Shaping an antibody against an HTH-like domain

How can antibody loops grip a surface made mostly of small side chains, a few hydrophobic ones and several carboxylates? This largely helical site, on an HTH-like domain-containing protein from Pseudomonadota, poses that problem: charges and hydrogen-bonding groups need partners if they are to give up water. Every structure and outcome here is a computed prediction, with no affinity measurement behind it.

Target sequence: MAITTTLASIGEALEKSPRNGYVAELHLQVIKHHNALQNVTGKEFCEGLGIGTSFGTEFAKMKKIAPRLIQAGLDVDKL

Starting antibody Fv: VH: EVQLVESGGGLVQPGGSLRLSCAASEFTIGKKVMSWVRQAPGKGLEWVSVILRGSITYYADSVKGRFTISRDNSKNTLYLQMNSLRAEDTGVYYCARFTKSGIGYWGQGTLVTVSS VL: DIQMTQSPSSLSASVGDRVTITCQASQDIYTNLNWYQQKPGKAPKLLIFDANKLHTGVPSRFSASGSGTDFTFTISSLQPEDIATYYCHQDNVLPQTFGQGTRLEIK

Predicted starting complex, target first:
Amino acid sequence: MAITTTLASIGEALEKSPRNGYVAELHLQVIKHHNALQNVTGKEFCEGLGIGTSFGTEFAKMKKIAPRLIQAGLDVDKL
Amino acid sequence: EVQLVESGGGLVQPGGSLRLSCAASEFTIGKKVMSWVRQAPGKGLEWVSVILRGSITYYADSVKGRFTISRDNSKNTLYLQMNSLRAEDTGVYYCARFTKSGIGYWGQGTLVTVSS
Amino acid sequence: DIQMTQSPSSLSASVGDRVTITCQASQDIYTNLNWYQQKPGKAPKLLIFDANKLHTGVPSRFSASGSGTDFTFTISSLQPEDIATYYCHQDNVLPQTFGQGTRLEIK
Repeated sequence: MAITTTLASIGEALEKSPRNGYVAELHLQVIKHHNALQNVTGKEFCEGLGIGTSFGTEFAKMKKIAPRLIQAGLDVDKL
Repeated sequence: EVQLVESGGGLVQPGGSLRLSCAASEFTIGKKVMSWVRQAPGKGLEWVSVILRGSITYYADSVKGRFTISRDNSKNTLYLQMNSLRAEDTGVYYCARFTKSGIGYWGQGTLVTVSS
Repeated sequence: DIQMTQSPSSLSASVGDRVTITCQASQDIYTNLNWYQQKPGKAPKLLIFDANKLHTGVPSRFSASGSGTDFTFTISSLQPEDIATYYCHQDNVLPQTFGQGTRLEIK
């Protein structure tokens, strides 16, 4: 579990996102990195990323849908 | 250009304390994954501690309970408080910033010597 | 903890030679392996990340490959400025660990 580089990557993507796209970018980043985040709890994710714990529910949801999106053809490397 | 400048190293007796500082420029330190990595004279690199984007910290077993990583966002500075120092803590201490690419930025290091 | 074992510990080669350094992890780290160059008296410098990706500004003579537990770092044509110690680094799990280093000298 590459939590340091994964959270650094997600943080960089959030910093570059437009203000009105922040939440969308957060969701996309969880989908992109879902494999690295498999054993990370929503609490650990939010605290490690420095965001409000209310995102823990969205974190869990995005991890759950990611495999099906990838099966359907989503290329996470293009996110 | 991004720079990390360490300070606060020096000679200290066993059991003593030092506080290392790392001043960051061209980025906001509180929003980054920051770390300390050390290198004993003539030896390899050893990870010491990391502070994540929030307040979550992790430590190597060899320093846990004795060292504390922290940052002051108003001063854009990372710290390593080192207590109960031992001879094996001697080395160059590097400030490091993690990116998606591992440790993408390193300071030039500050020497800590723990000797009677 | 994951032990990282580099081979060789040191080597000497001529300008223009192909140099190969290996790194073995004690357990699966997938592609979470980075390579650093450290010249005498200087801080380490990132060369390769995610097992095989060149960091920005790194010359194309540097390359790397591998996944799982076995990783390889290559300099295709050794240059005088490549005198350094090279380290592999796993960032798959905490505590993060480095290989013991490979000291490279020019004949």

Binder residues are marked VH or VL and numbered sequentially along each chain; unmarked residues belong to the target. Each round edits the best design so far and is compared with it.

1. Q: Would you expect VH Arg53Pro/Ser55His to help the starting binder engage the target? A: No, predicted engagement seems unaffected, and the starting design stays. In CDR-H2, VH Arg53 forms a salt bridge with Glu15, hydrogen-bonds to the Gly48 and Leu49 backbones, and rests against Gly11 and Leu49. Proline keeps only the Leu49 packing, while VH His55 grazes Glu47 as serine does. The contacts do not explain why so much can be lost at so little cost.

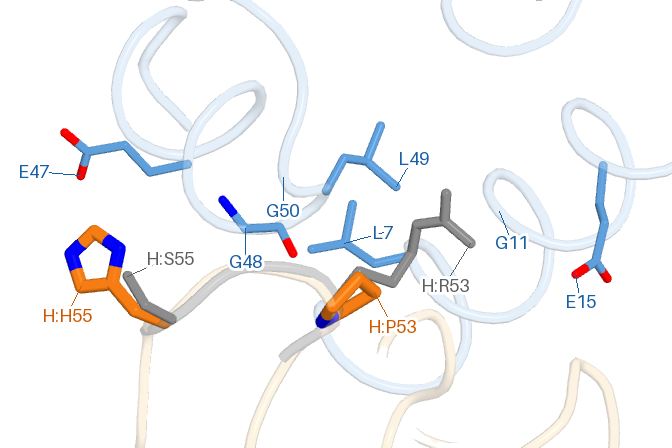
VH Arg53Pro/Ser55His near Glu15, Glu47, Gly48 and Leu49, with old side chains gray, new ones orange and target residues blue. These views use one predicted model apiece and draw its polar contacts as dashes; the discussion ignores those that don't recur across predictions.

2. Q: Does the VH Lys32Tyr/Gly54Lys variant enhance modelled binding? A: No, it reduces it sharply and is dropped. VH Lys32 in CDR-H1 pairs with Glu15, and VH Gly54 in CDR-H2 skims the stretch from Glu47 to Gly50. The variant has no reliable pose, so lost charge pairing and crowding at the glycine are only possible explanations.

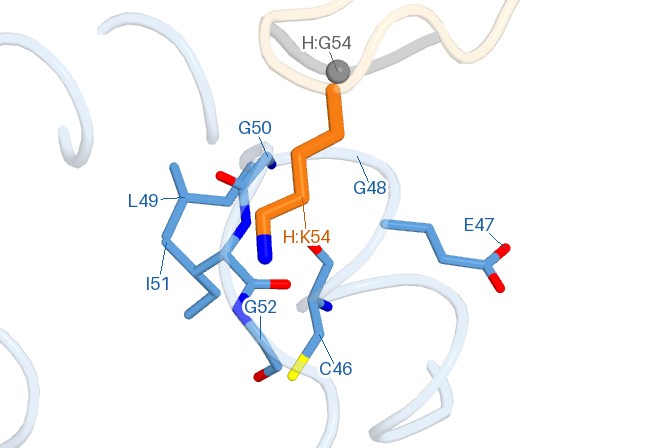
VH Gly54Lys beside Glu47 to Gly50, with the variant laid onto the earlier design's pose.

3. Q: Would the VH Val33Thr/Ile56Tyr variant be predicted to bind less well than the best design so far? A: Yes, far less well, and it is set aside. VH Val33 in CDR-H1 sits against Thr4 and Ala8, and VH Ile56 in CDR-H2 against Glu47. Threonine swaps a methyl for a hydroxyl and tyrosine adds bulk. Either might spoil the fit, but the model cannot place this variant with confidence.

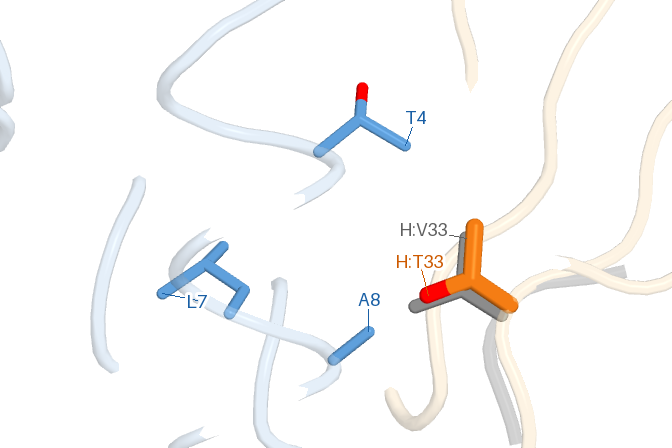
VH Val33Thr with Thr4, Leu7 and Ala8.

4. Q: Does VH Gly54Pro/Gly102Phe bring about stronger computed binding? A: No, it weakens greatly, and neither edit is kept. The binder adopts a different pose, with VH Pro54 against Gly11. In CDR-H3, VH Gly102 brushes Thr5, whereas phenylalanine finds no stable partner. The original pose may need the small size or backbone freedom of one or both glycines.

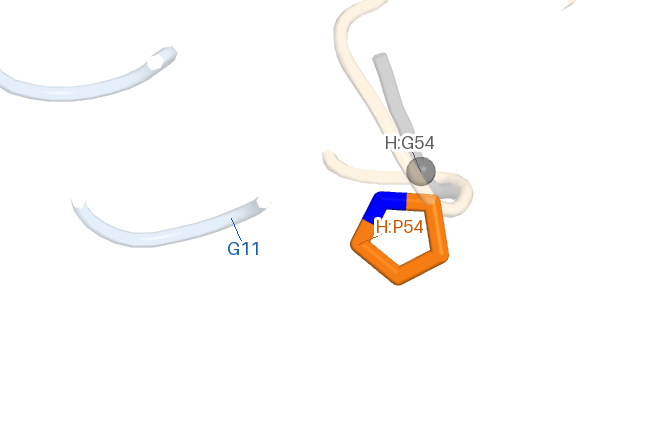
VH Gly54Pro near Gly11, with the old binder laid onto the new pose.

5. Q: Would you expect VH Arg53Gln/VL Asn92Asp to help engagement? A: Yes, it is predicted to help, and both edits carry forward. VH Gln53 gives up the Glu15 salt bridge but packs against Leu7 and Leu49, hydrogen-bonds to the Leu7 backbone and keeps the main-chain bond to Gly48. A neutral amide plausibly suits this mix of hydrophobic side chains and accessible backbone. In CDR-L3, VL Asp92 retains asparagine's bonds to the Met1 and Ala2 backbones. The visible change is in VH, though the round does not separate the edits.

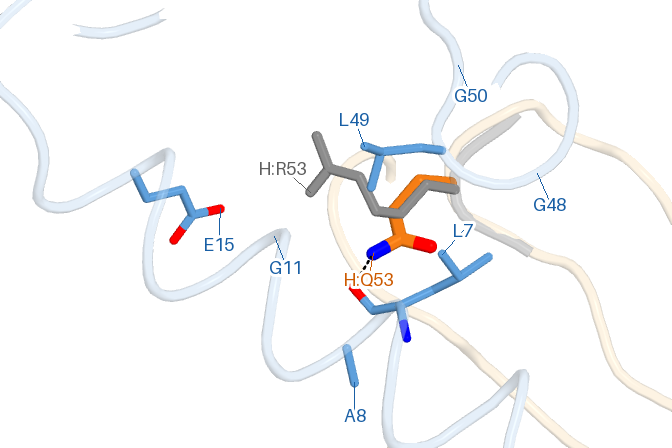
VH Arg53Gln among Leu7, Gly11, Glu15, Gly48 and Leu49.

6. Q: Does the VH Lys100Ser/VL Asp91Glu variant enhance predicted binding? A: Yes, it enhances it and becomes the best design so far. In CDR-L3, VL Asp91 only skirts the target's N-terminus; glutamate, one methylene longer, hydrogen-bonds to Thr4 and lies against Thr5. In CDR-H3, VH Ser100 preserves lysine's contact with Ser9 using a much smaller side chain. Either edit may contribute, and the gain comes despite VL Asp92 losing its backbone bond to Ala2.

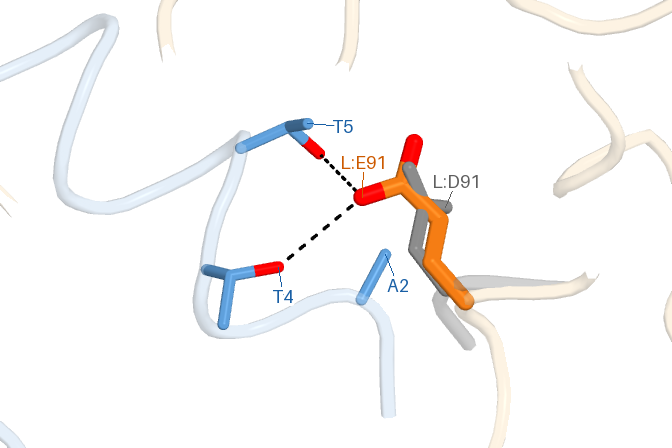
VL Asp91Glu with Ala2, Thr4 and Thr5.

7. Q: Would the VH Lys31Asn/Ser101Lys variant bind less well in the model? A: No, about as well, so the round 6 design stays. VH Asn31 in CDR-H1 turns a glancing contact with Glu15 into a hydrogen bond, while VH Lys101 in CDR-H3 stays marginal to Thr5. VH Ser100 gains hydrogen bonds to Glu12, but VH Val33 loses a contact with Leu7. These changes may offset one another.

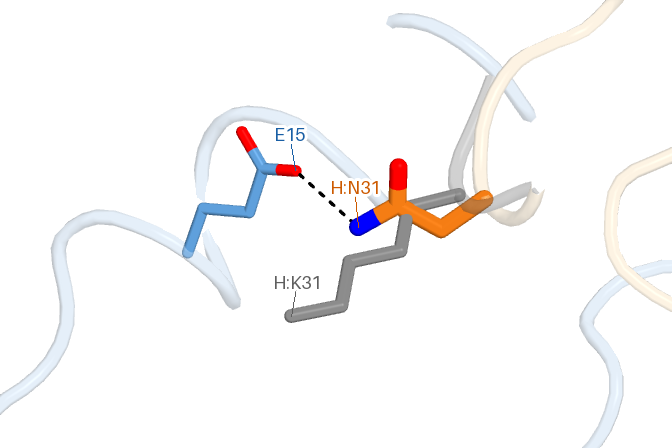
VH Lys31Asn beside Glu15.

8. Q: Does VH Lys32Asn/Leu52Tyr bring about stronger predicted binding? A: No, it weakens markedly, and the pair is discarded. VH Asn32 loses the Glu15 salt bridge, although VH Lys31 forms one instead. In CDR-H2, VH Leu52 rests on Gly48; tyrosine also reaches Leu7 and hydrogen-bonds to Thr4. Meanwhile VH Val33 loses Thr4 and Leu7, and VH Gln53 no longer packs against Leu7. The ring seems to win its contacts at its neighbours' expense.

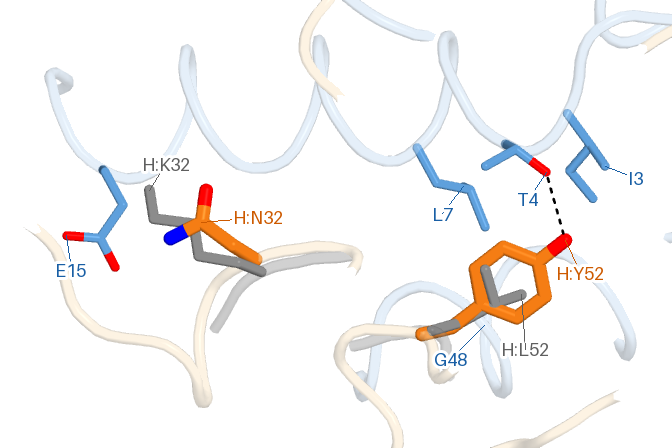
VH Leu52Tyr/Lys32Asn with Thr4, Leu7, Glu15 and Gly48.

9. Q: Would you expect VH Lys32Gly/Phe98Ser to help engagement? A: No, it should hinder it according to the model, and is not kept. VH Gly32 cannot pair with Glu15. In CDR-H3, serine removes the VH Phe98 ring from Thr4 and just brushes Ala8. VL Glu91 lets go of Thr4 and Thr5, and VH Val33 of Leu7. Hydrogen bonds gained elsewhere, to Glu12 and Ala2, apparently cannot make up the loss.

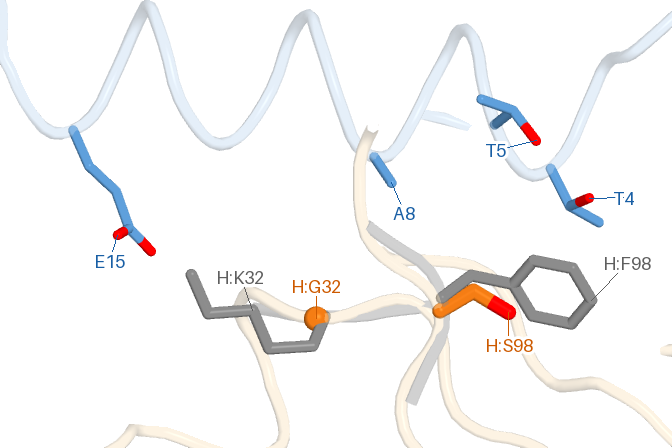
VH Phe98Ser/Lys32Gly with Thr4, Thr5, Ala8 and Glu15.

10. Q: Does the VH Gln53Met/VL Glu91Ser variant enhance computed binding? A: No, it reduces it severely and is dropped. VH Met53 keeps the packing against both leucines and the main-chain bond to Gly48, but has no amide to bond to the Leu7 backbone. VL Ser91 falls short of Thr4 and only grazes Ala2 and Thr5. Both edits remove a hydrogen bond, so either may be responsible.

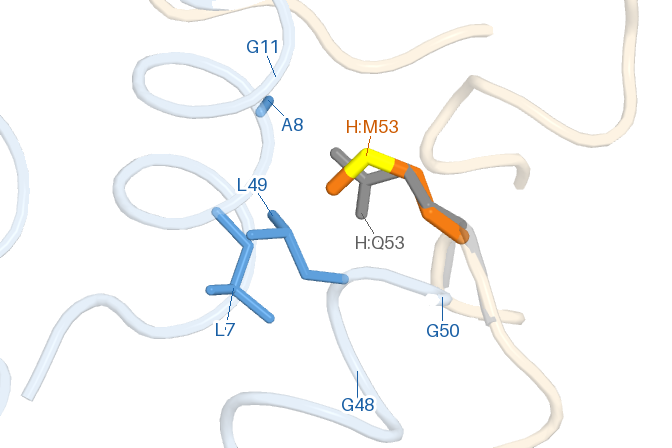
VH Gln53Met among Leu7, Gly48 and Leu49.

11. Q: Would the VH Lys32Tyr/Gln53Leu variant be expected to bind less well? A: Yes, much less well, and the round 6 design stands. VH Tyr32 trades the Glu15 salt bridge for a faint touch on Glu12. VH Leu53 holds Gly48 and Leu49 but loses Leu7 entirely. VH Lys31 again takes over Glu15, and VH Gly54 bonds to the Glu47 backbone, yet these substitute contacts appear insufficient.

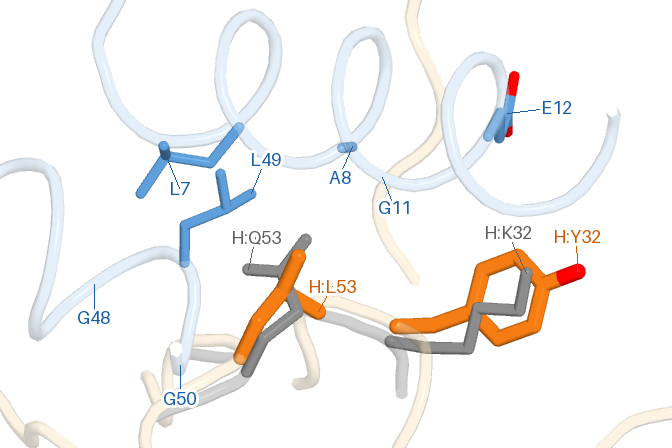
VH Gln53Leu/Lys32Tyr with Leu7, Glu12, Gly48 and Leu49.

12. Q: Does VH Leu52Asp/Ser101Thr bring about stronger modelled binding? A: No, it weakens steeply, and both edits are left behind. VH Asp52 keeps the Gly48 contact and adds Leu7, but this puts a carboxylate against nonpolar surface, probably at a high cost in lost hydration. VH Thr101 loses serine's light touch on Thr5, and VL Glu91 its bond to Thr4.

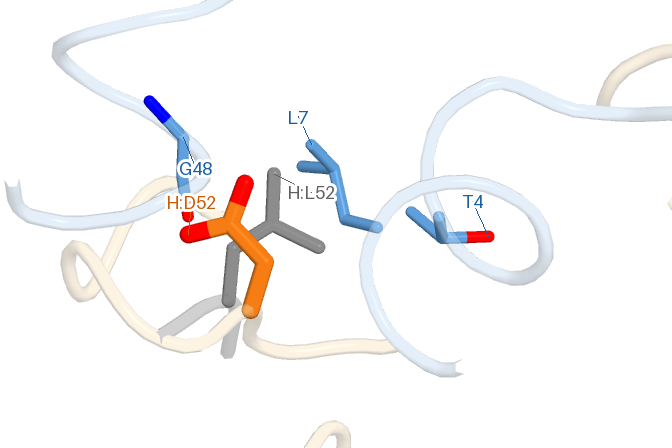
VH Leu52Asp with Thr4, Leu7 and Gly48.

13. Q: Would you expect VH Lys31Arg/Gly54Lys to help engagement? A: No, it is predicted to hinder it badly and is rejected. VH Arg31 loses even lysine's slight contact with Glu15. VH Gly54, which now has a main-chain hydrogen bond to Gly48, gives way to a lysine that leans on Gly50 without that bond. With rounds 2 and 4, this suggests that the loop needs glycine here, though each replacement comes with a second edit.

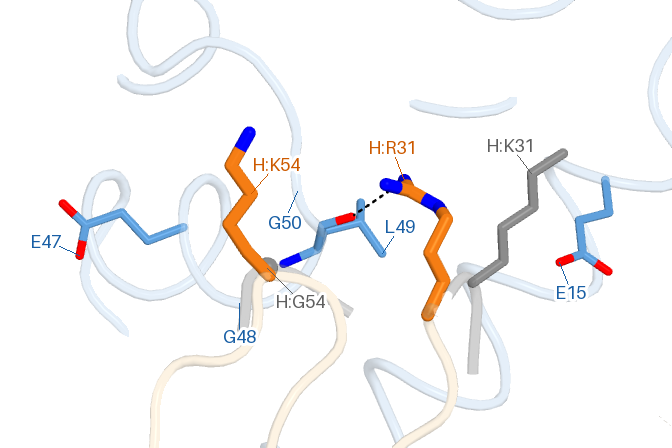
VH Gly54Lys/Lys31Arg with Glu15, Gly48 and Gly50.

14. Q: Does the VH Gln53Asp/Gly102Glu variant enhance predicted binding? A: No, it reduces it drastically and is not retained. No dependable pose emerges, so any explanation is tentative. Aspartate is shorter than VH Gln53 and cannot donate its hydrogen bond to the Leu7 backbone, while VH Glu102 adds bulk near Thr5. Both bring negative charge toward an already acidic site.

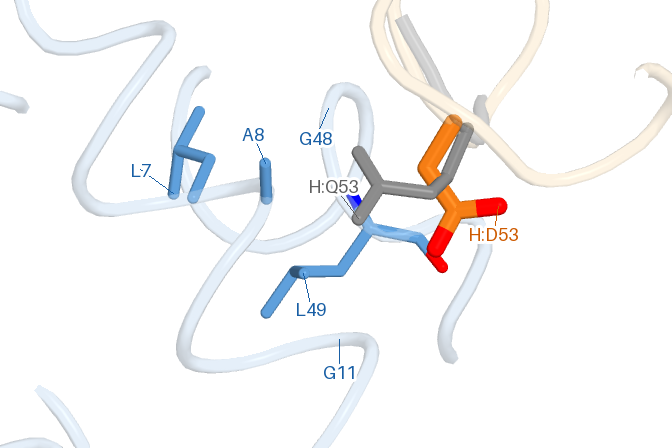
VH Gln53Asp with Leu7, Gly48 and Leu49.

15. Q: Would the VH Leu52Ile/Gln53Val variant bind less well in the model? A: Yes, far less well, so it is dropped. VH Ile52 still covers Gly48. VH Val53 touches both leucines but loses the hydrogen bonds to Leu7 and Gly48, and a new salt bridge from VH Arg97 to Glu12 does not rescue the variant. As with methionine and leucine, hydrophobic packing seems a poor substitute for the glutamine amide.

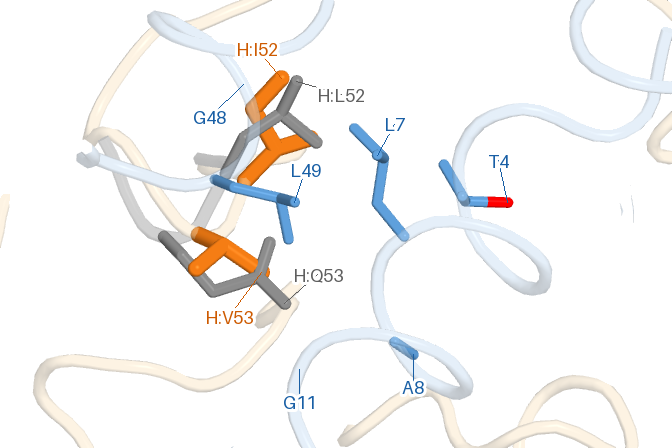
VH Gln53Val/Leu52Ile with Thr4, Leu7, Gly48 and Leu49.

16. Q: Does VH Ile56Pro/Phe98His bring about stronger computed binding? A: Yes, stronger binding is predicted, and both edits carry forward. VH Pro56 extends isoleucine's Glu47 contact to Gly48 and may stiffen CDR-H2. VH His98 keeps a ring against Thr4, now a more polar one. VL Glu91 loses its Thr4 bond and Thr5 packing, while VH Ser100 gains hydrogen bonds to Glu12. Those Glu12 bonds also appear in much poorer variants, so they cannot alone explain the gain.

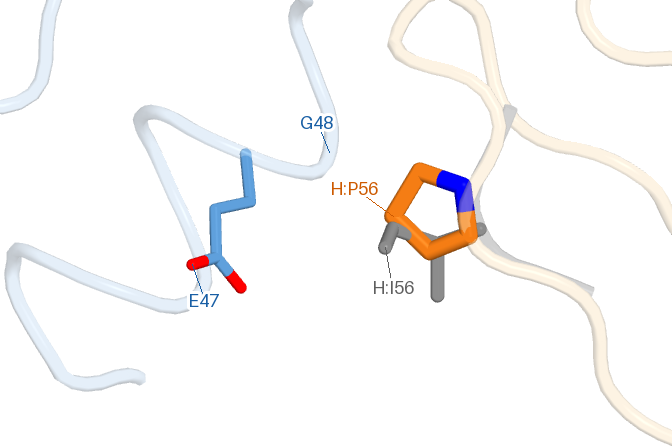
VH Ile56Pro against Glu47 and Gly48.

17. Q: Would you expect VH Ser55Ala/Ser101Thr to help engagement? A: No, predicted engagement seems unaffected, and the round 16 design stays. VH Ala55 grazes Glu47 as serine does, and VH Thr101 gains only a faint contact with Thr5. Both positions look peripheral. Tolerance of VH Thr101 here also points toward VH Leu52Asp as the trouble in round 12, although the background differs.

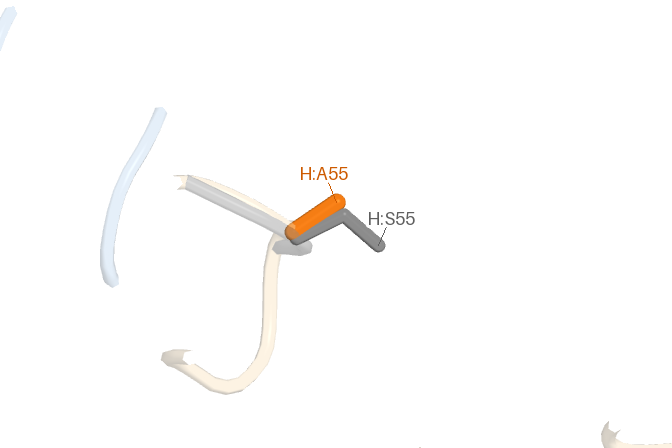
VH Ser55Ala, with no target residue close enough to be drawn.

The best design overall comes from round 16 and carries VH Arg53Gln/Ile56Pro/Phe98His/Lys100Ser and VL Asp91Glu/Asn92Asp. It is predicted to bind far better than the start, with a confidently modelled interface.

Final sequence: VH: EVQLVESGGGLVQPGGSLRLSCAASEFTIGKKVMSWVRQAPGKGLEWVSVILQGSPTYYADSVKGRFTISRDNSKNTLYLQMNSLRAEDTGVYYCARHTSSGIGYWGQGTLVTVSS VL: DIQMTQSPSSLSASVGDRVTITCQASQDIYTNLNWYQQKPGKAPKLLIFDANKLHTGVPSRFSASGSGTDFTFTISSLQPEDIATYYCHQEDVLPQTFGQGTRLEIK

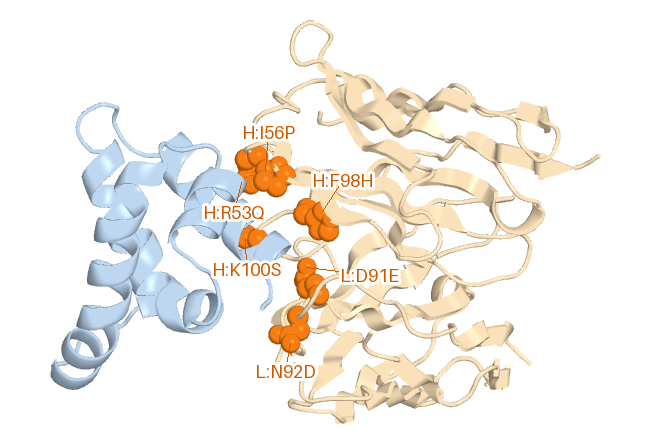
The whole final complex, with the target pale blue, the binder pale orange and side chains that differ from the start shown as orange spheres.

What does this target want from a binder? Since edits always come in pairs, single-position preferences are inferences. The predictions favor a compact CDR-H2 fitted to Leu7 and the Glu47 to Leu49 stretch: leucine at VH 52, glutamine at VH 53 to combine packing with backbone hydrogen bonds, glycine at VH 54 and proline at VH 56. They also favor lysine at VH 32 opposite Glu15, a small hydrophobic side chain at VH 33 against Thr4, Leu7 and Ala8, a ring at VH 98 over Thr4, and serine at VH 100 beside Ser9 and Glu12.

The light chain holds the target's N-terminus. VL Glu91 hydrogen-bonds to Thr5 in the final model, VL Gln96 to Thr4 and VL Asp92 to the Met1 and Ala2 backbones, while VL Asn32 and VL Leu94 pack against Ala2 and Ile3.

VH 55 and VH 101 appear tolerant. The predictions argue against bulk or negative charge at VH 52, trading VH Gln53 for a hydrophobic or acidic residue, removing VH Lys32, and replacing the glycines at VH 54 and VH 102.